Side-chain preferences of a nanobody against a DUF2750 protein

An aspartate on a helix, with an arginine close by on the following loop, marks the binding site on the target, a DUF2750 domain-containing protein from Rhodanobacteraceae. The binder is a nanobody of 115 residues, and both chains are numbered sequentially, without an antibody numbering scheme. Nothing here is measured: all structures and effects on binding are a model's predictions.

Target sequence: MKEIEAVSKLSREARVEHFIKRVVGHEELWGIQRDGWVLAGNGSGLEVFQVWPHEEYARLCCVGEWEDCEPAAISMDDFMNTFVPDFDEKRIVVGVFYTPTDNGVLMPPYELAQQLQAHEDEWY

Starting nanobody: QVQLQESGGGLVQPGGSLRLSCAASGSFSPSDLMGWYRQPPGKQREWVATILSPRFINYADSVKGRFAISRDNAKNTVYLQMNDLKPEDTAVYYCNAQTYPPDSWGQGTQVTVSS

Structure prediction before any mutation:
Amino acid sequence: MKEIEAVSKLSREARVEHFIKRVVGHEELWGIQRDGWVLAGNGSGLEVFQVWPHEEYARLCCVGEWEDCEPAAISMDDFMNTFVPDFDEKRIVVGVFYTPTDNGVLMPPYELAQQLQAHEDEWY
Amino acid sequence: QVQLQESGGGLVQPGGSLRLSCAASGSFSPSDLMGWYRQPPGKQREWVATILSPRFINYADSVKGRFAISRDNAKNTVYLQMNDLKPEDTAVYYCNAQTYPPDSWGQGTQVTVSS
Repeated sequence: MKEIEAVSKLSREARVEHFIKRVVGHEELWGIQRDGWVLAGNGSGLEVFQVWPHEEYARLCCVGEWEDCEPAAISMDDFMNTFVPDFDEKRIVVGVFYTPTDNGVLMPPYELAQQLQAHEDEWY
Repeated sequence: QVQLQESGGGLVQPGGSLRLSCAASGSFSPSDLMGWYRQPPGKQREWVATILSPRFINYADSVKGRFAISRDNAKNTVYLQMNDLKPEDTAVYYCNAQTYPPDSWGQGTQVTVSS
């Protein structure tokens, strides 16, 4: 509870750092589902796949038009080997760590994969 | 906050070309989603093009094949190359950055396509 409040108040850039550390450490990340994985339109013609480091952060964002969505886990291996290549082919952008009051950081899928791989290599 | 300043608008004949520029300053990031919108006379603002990176670009159907968006992160600038211009492209063109809400908008640059 206190950690969630504290992390949610971090800048977007700090939340990305938190996301990367937690995802590498726990080998999982979270998206949201409603009859399949949810892609957000951003009003500018690009589709965004939003990701979070933990279920509770994703659930905080399941409000309004997304209140019927449910968080779902994705293993880091599935993300790196299946989701990222598929998103790149389909030109889907990844949105990292949105909160109810702040947008996440948008990046190409292979850019996020590179950041995750770089952090993993640092540990091992 | 990002500050945006458009330039490059003007009067051009049908079939002509213009290149719009949008200089960004302040807390601009290469990760910010950038776009162009336009407001034709008497109409609501409408989306034109969006860019995150060279591989992540999209256009409104009405401008596909005629307009090209690009960005130069070293110069903090976004461009809109407009070719084969038509009278219906007449509008005030606005640069947009999707940052922390609210989005950042430029003041606009007028493009007039007329004989």

That aspartate, Asp88, forms a salt bridge with the binder's Arg55 in CDR2, near the target's Arg91. The target also presents a hydrophobic patch around Val93, Leu106 and Pro108, a loop from Asn42 to Leu46, and a helix bearing Arg12, Glu13 and Val16. Each variant is made from the running best, initially the starting nanobody.

The first replacement is N58A in CDR2, where Asn58 lies against the target's Gly45 and hydrogen-bonds to its backbone. The predicted outcome is a tighter binder, and N58A is carried forward. Ala58 contacts both Gly45 and Leu46 of the target, so a small nonpolar group may suit this loop better than an amide. Elsewhere, the binder's Arg55 trades a hydrogen bond with the target's Arg91 for one to the backbone of Asp88.

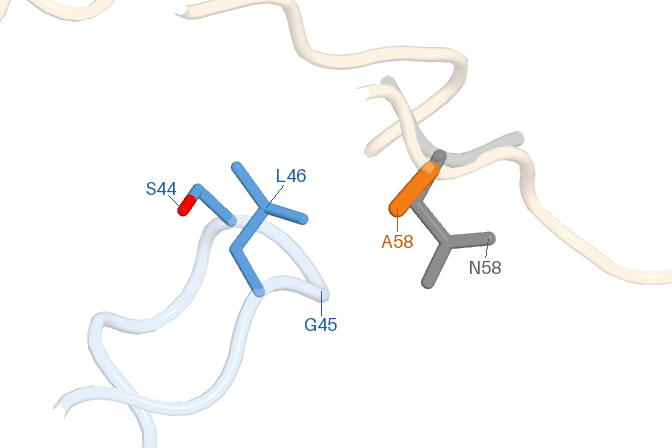
N58A is shown with the old side chain in gray, the new one in orange and the target's Ser44, Gly45 and Leu46 in blue. These views use one predicted model apiece and draw its polar contacts as dashes; some don't hold up in repeat predictions, and the text doesn't count them.

The next variant combines F56E, Y100Q and P101Q. Phe56, in CDR2, sits among the target's Arg91, Ile92, Val93, Pro108 and Pro109. In CDR3, Tyr100 hydrogen-bonds to the target's Thr101 backbone and rests on its Asp102, while Pro101 meets its Asn103. With these replacements in place, the binder is predicted to underperform the running best. Gln101 keeps its contact, but Gln100 loses the hydrogen bond, and Glu56 packs only against Val93 and Pro108. A carboxylate on a largely nonpolar patch, near the negative Asp88, plausibly contributes to the loss.

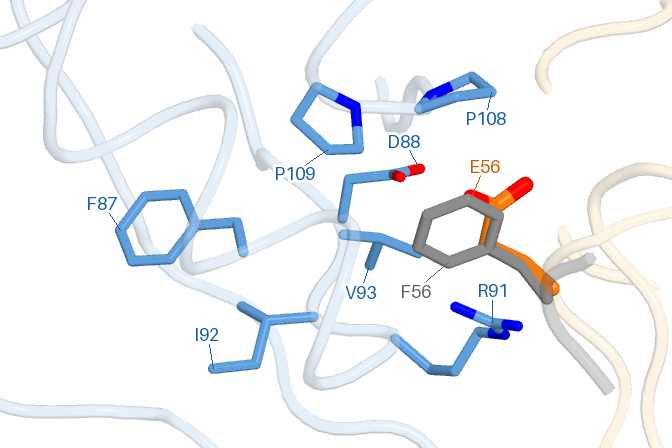
F56E is shown among the target's Asp88, Arg91, Ile92, Val93, Pro108 and Pro109.

Y100I alone replaces the tyrosine that contacts the target's Thr101 and Asp102. Modeling suggests that the binder retains about the same affinity, and the running best is unchanged. Ile100 only grazes the target's Arg12 and Asp102, which implies that the tyrosine's hydrogen bond is worth little in this pose.

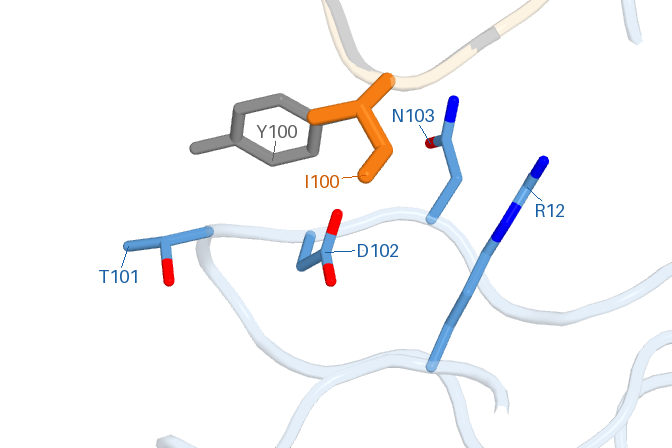
Y100I is shown beside the target's Arg12, Thr101, Asp102 and Asn103.

S31G, F56M and I57S alter Phe56 on its hydrophobic patch and two marginal residues: Ser31 in CDR1, near the target's Leu106 and Glu111, and Ile57 in CDR2, near its Leu46 and Arg91. Compared with the running best, they produce looser predicted binding and are dropped. Met56 reaches the same residues as phenylalanine, and Gly31 gains a backbone hydrogen bond with Leu106, although Arg55 loses its bond to the Asp88 backbone. The contacts do not clearly explain the result; a flexible methionine may fill the patch less well than a rigid ring.

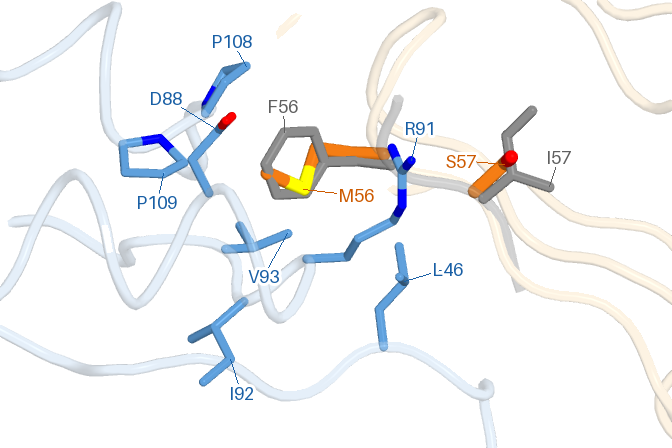
F56M and I57S are shown with the target's Leu46, Arg91, Val93, Pro108 and Pro109.

T50Y, I57Q and Y100N come together. Thr50, in CDR2, hydrogen-bonds to the target's Ser44 backbone and fits against Ser44 and Leu46; Ile57 is peripheral, and Tyr100 still meets the target's Thr101 and Asp102. The computed outcome is a much looser binder, which is set aside. The model cannot place it reliably, so its contacts are unknown. One possibility is that tyrosine is too large for the space threonine occupies against the loop.

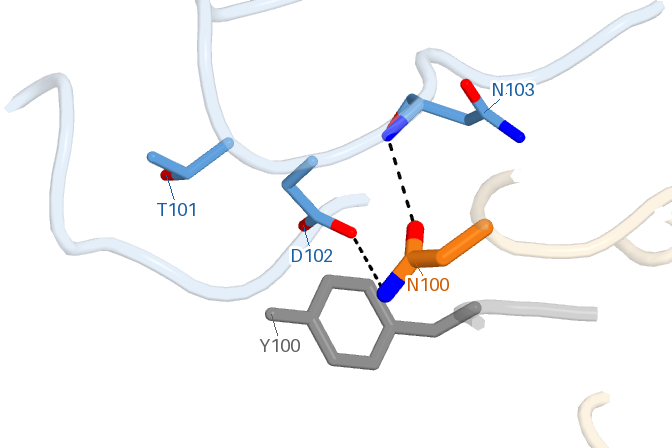
Y100N is shown near the target's Thr101, Asp102 and Asn103.

S31I replaces the CDR1 serine that lightly brushes the target's Leu106 and Glu111. With it in place, the binder is predicted to outperform the running best, and S31I is kept. Ile31 itself makes no stable contact, but the neighboring Asp32 now lies against the target's Val105 and Leu106 and hydrogen-bonds to the Leu106 backbone, while Tyr100 loses its bond to the target's Thr101. The benefit appears indirect, perhaps arising from how a branched side chain positions CDR1.

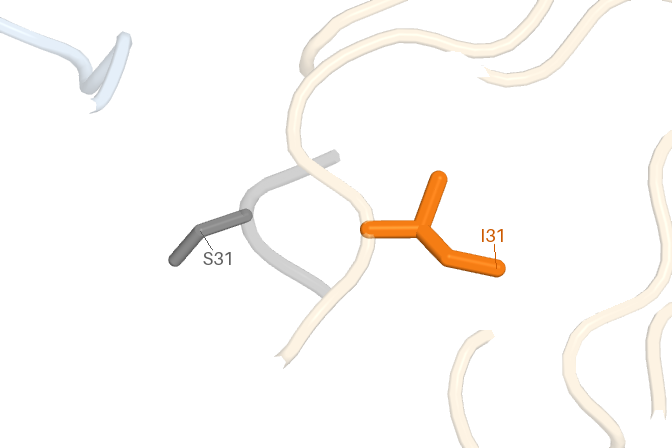
S31I is shown with the earlier binder superimposed on the new pose.

P30Y, A58W and Y100K span all three CDRs. Pro30 lies at the fringe of the target's Arg12 and Glu13, Ala58 sits against its Gly45 and Leu46, and Tyr100 now only skims its Asp102. Modeling suggests that the binder loses much of its affinity, and the variant is discarded. No dependable structure of the complex emerges. Crowding of the target loop by tryptophan would fit the earlier preference for alanine at position 58, although the other replacements may share the cost.

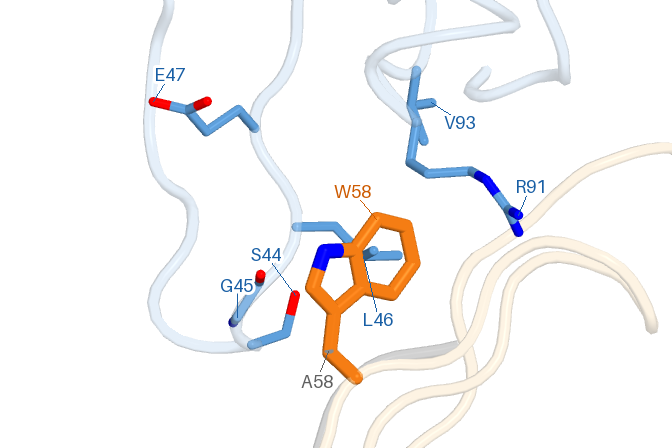
A58W is overlaid on the earlier design's pose, beside the target's Ser44 to Glu47, Arg91 and Val93.

S53T in CDR2 accompanies P101Y and P102G in CDR3. Ser53 grazes the target's Pro108, Pro101 rests on the target's Asp102, and Pro102 has no consistent partner. Compared with the running best, the variant produces tighter predicted binding, and all three replacements are retained. Thr53 and Gly102 make only faint contact, but Tyr101 now lies against the target's Glu13, and Tyr100 against its Glu13 and Val105. Removing two prolines may let CDR3 settle onto the helix, even though the binder's Asp32 gives up its salt bridge to the target's Arg12 and its hydrogen bond to Leu106.

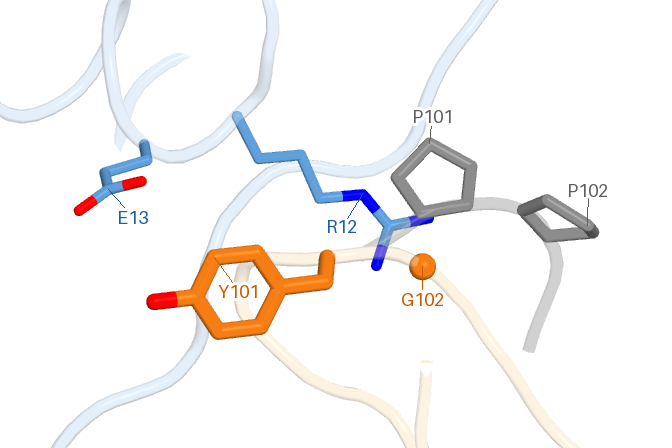
P101Y and P102G are shown near the target's Arg12 and Glu13, with the earlier binder superimposed on the new pose.

The following variant carries L33S, L52G and R55G. Leu33, in CDR1, contacts the target's Leu106; Leu52, in CDR2, covers its Val93, Met107 and Pro108; and Arg55 engages its Asp88 and Arg91. The predicted outcome is a far looser binder, and the running best stands. The binding geometry is too uncertain to interpret, but removing a salt bridge and two hydrophobic side chains, while making CDR2 more flexible, is a plausible cause.

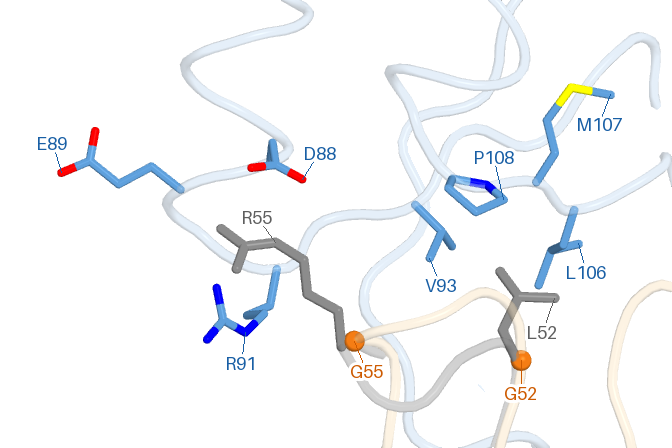
R55G and L52G are overlaid on the earlier design's pose, with the target's Asp88, Arg91, Val93, Met107 and Pro108.

L33V, R55K and Y100D again alter the partners of the target's Leu106 and Asp88, along with Tyr100, which now spans the target's Glu13, Val16 and Val105. With these in place, the binder is expected to underperform the running best, and none is kept. Val33 preserves its contact and Lys55 the salt bridge, but the hydrogen bonds to the Asp88 backbone and Arg91 disappear. Asp100 touches Glu13 and neither valine. Both the reduced hydrogen bonding and the uncovered nonpolar surface could matter.

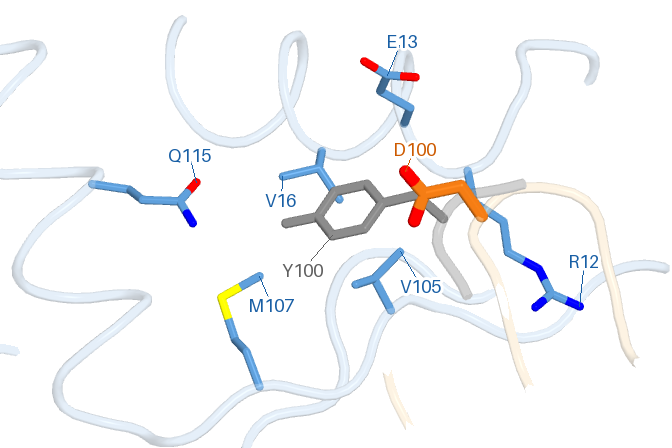
Y100D is shown with the target's Arg12, Glu13, Val16 and Val105.

L52V, R55I and G102S change Leu52 on the hydrophobic patch, Arg55 opposite the target's Asp88, and Gly102 at the edge of its Arg12. Modeling suggests a large loss of affinity, and the variant is not adopted. Val52 reaches only the target's Pro108, Ile55 keeps only a backbone hydrogen bond to Arg91, and Ser102 remains marginal. The missing salt bridge is a likely contributor, though this variant does not isolate it.

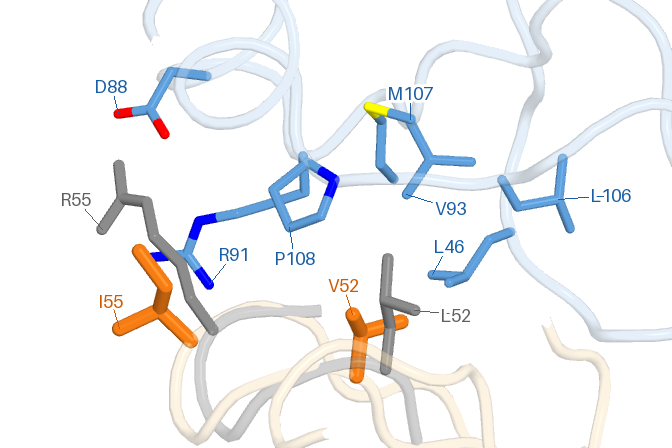
R55I and L52V are shown with the target's Asp88, Arg91, Val93, Met107 and Pro108.

In the variant with L33F, T99P and Y100E, the outgoing Leu33 touches the target's Leu106, Thr99 in CDR3 bonds through its backbone to the target's Arg12, and Tyr100 covers Glu13 and the two target valines. Compared with the running best, predicted binding is much looser, so the replacements are dropped. Phe33 adds a contact with the target's Ser44, and Pro99 keeps the backbone bond. Glu100, however, loses the tyrosine's packing and puts a negative charge beside Glu13, which probably repels it.

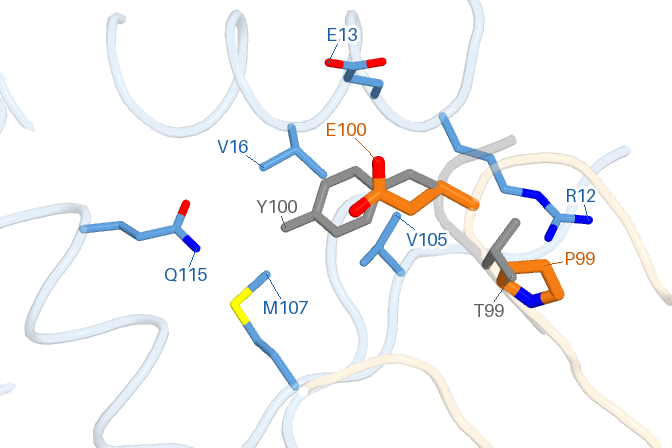
Y100E and T99P are shown beside the target's Arg12, Glu13, Val16 and Val105.

L52S alone replaces the leucine lying over the target's Val93, Met107 and Pro108. The computed outcome is a binder on par with the running best, which keeps its leucine. Ser52 scarcely reaches Pro108, while Phe56 gains contact with the target's Ile92 and Tyr101 hydrogen-bonds to its Glu13. Either these gains compensate, or Leu52 contributes less than its contacts suggest.

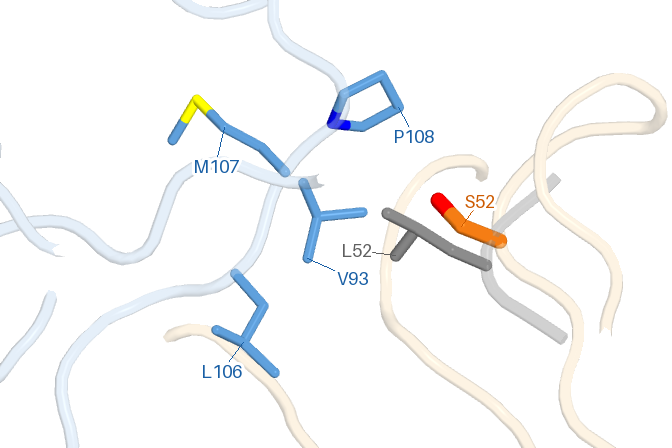
L52S is shown with the target's Val93, Leu106, Met107 and Pro108.

F28L, L52I and Y100L replace Phe28, a CDR1 residue without lasting target contact, Leu52 on the hydrophobic patch, and Tyr100 over the target's Glu13, Val16 and Val105. With these in place, the binder is predicted to outperform the running best, and all three are carried forward. Leu28 stays out of the interface, Ile52 meets the target's Leu46 and Pro108, and Leu100 keeps the tyrosine's partners, while Leu33 eases away from the target's Leu106. An aliphatic side chain may suit the two valines, but the contacts do not identify the source of the gain.

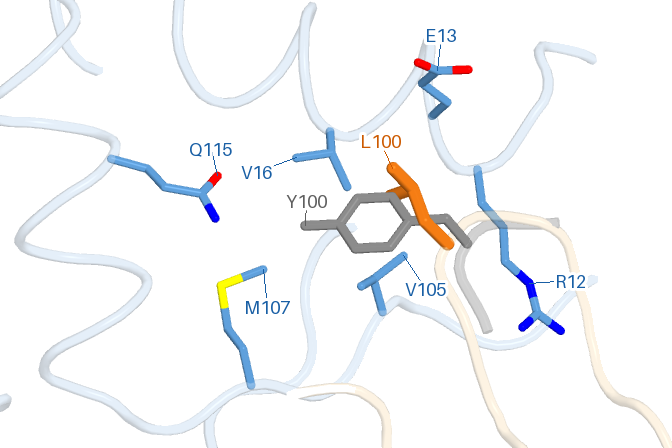
Y100L is shown against the target's Arg12, Glu13, Val16 and Val105.

R55L changes only the arginine that pairs with the target's Asp88 and lies along its Arg91. Modeling suggests that the binder loses affinity, so Arg55 stays. Leu55 retains just the backbone hydrogen bond to Arg91. The arginine's salt bridge, hydrogen bonding and packing therefore seem to outweigh any repulsion from that nearby positive charge.

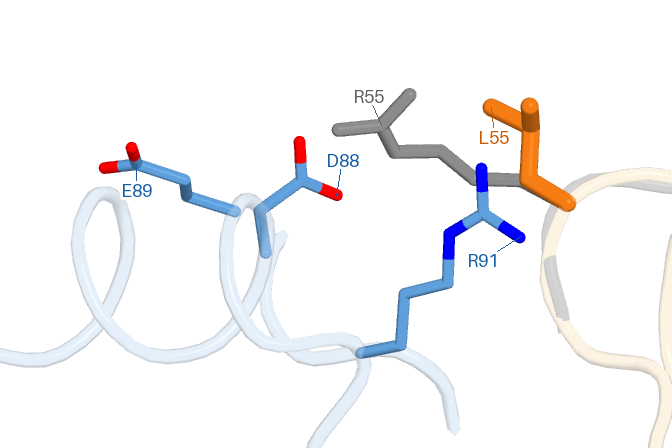
R55L is shown beside the target's Asp88, Glu89 and Arg91.

I31G, L33G and R55F replace Ile31, which now rests on the target's Glu111, Leu33, which skirts the target loop and Leu106, and Arg55, the partner of Asp88. Compared with the running best, they produce far looser predicted binding and are rejected. Neither glycine holds a contact, and Phe55 keeps only the backbone bond to the target's Arg91. The binder also shifts, and its Trp47 and Thr50 lose their hydrogen bonds to the target's Ser44, suggesting that the combined changes unsettle the wider interface.

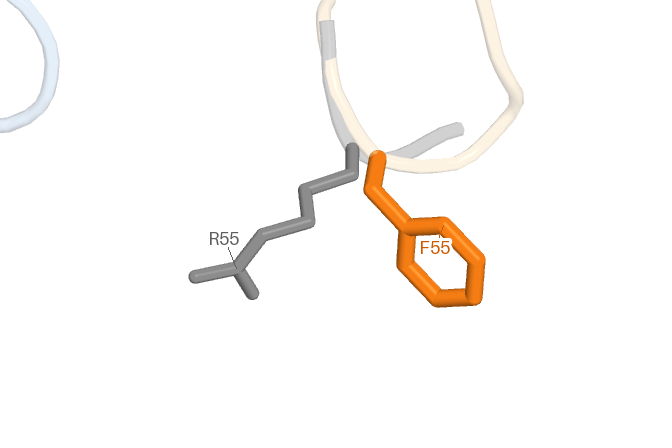
R55F is shown with the earlier binder superimposed on the new pose.

The best design overall carries F28L, S31I, L52I, S53T, N58A, Y100L, P101Y and P102G. It is predicted to bind far better than the starting nanobody, and its interface is modeled with confidence.

Final nanobody: QVQLQESGGGLVQPGGSLRLSCAASGSLSPIDLMGWYRQPPGKQREWVATIITPRFIAYADSVKGRFAISRDNAKNTVYLQMNDLKPEDTAVYYCNAQTLYGDSWGQGTQVTVSS

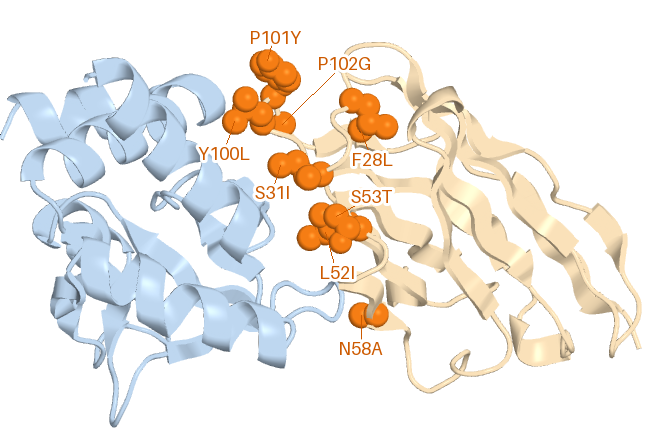
The final complex is shown with the target in pale blue, the binder in pale orange and the side chains that differ from the start as orange spheres.

Against this target, the predictions favor a binder anchored through CDR2, with arginine at position 55 to pair with the target's Asp88 and a small residue such as alanine at 58 against its Gly45. Both preferences rest on single replacements, as does the apparently indirect benefit of isoleucine at 31. With less certainty, they favor phenylalanine at 56 over the target's Val93, Pro108 and Pro109, and keeping Thr50 and the unvaried framework Trp47 hydrogen-bonded to its Ser44 backbone. In CDR3, they favor leucine at 100 over the target's Val16 and Val105, followed by tyrosine against its Glu13 and then glycine. Binder position 52 is more forgiving and accepts even serine. The predictions argue against removing Arg55 and, on the evidence of combined replacements only, against acidic side chains at 56 or 100, bulky aromatics at 50 or 58, and cutting several interface residues back to glycine or serine at once.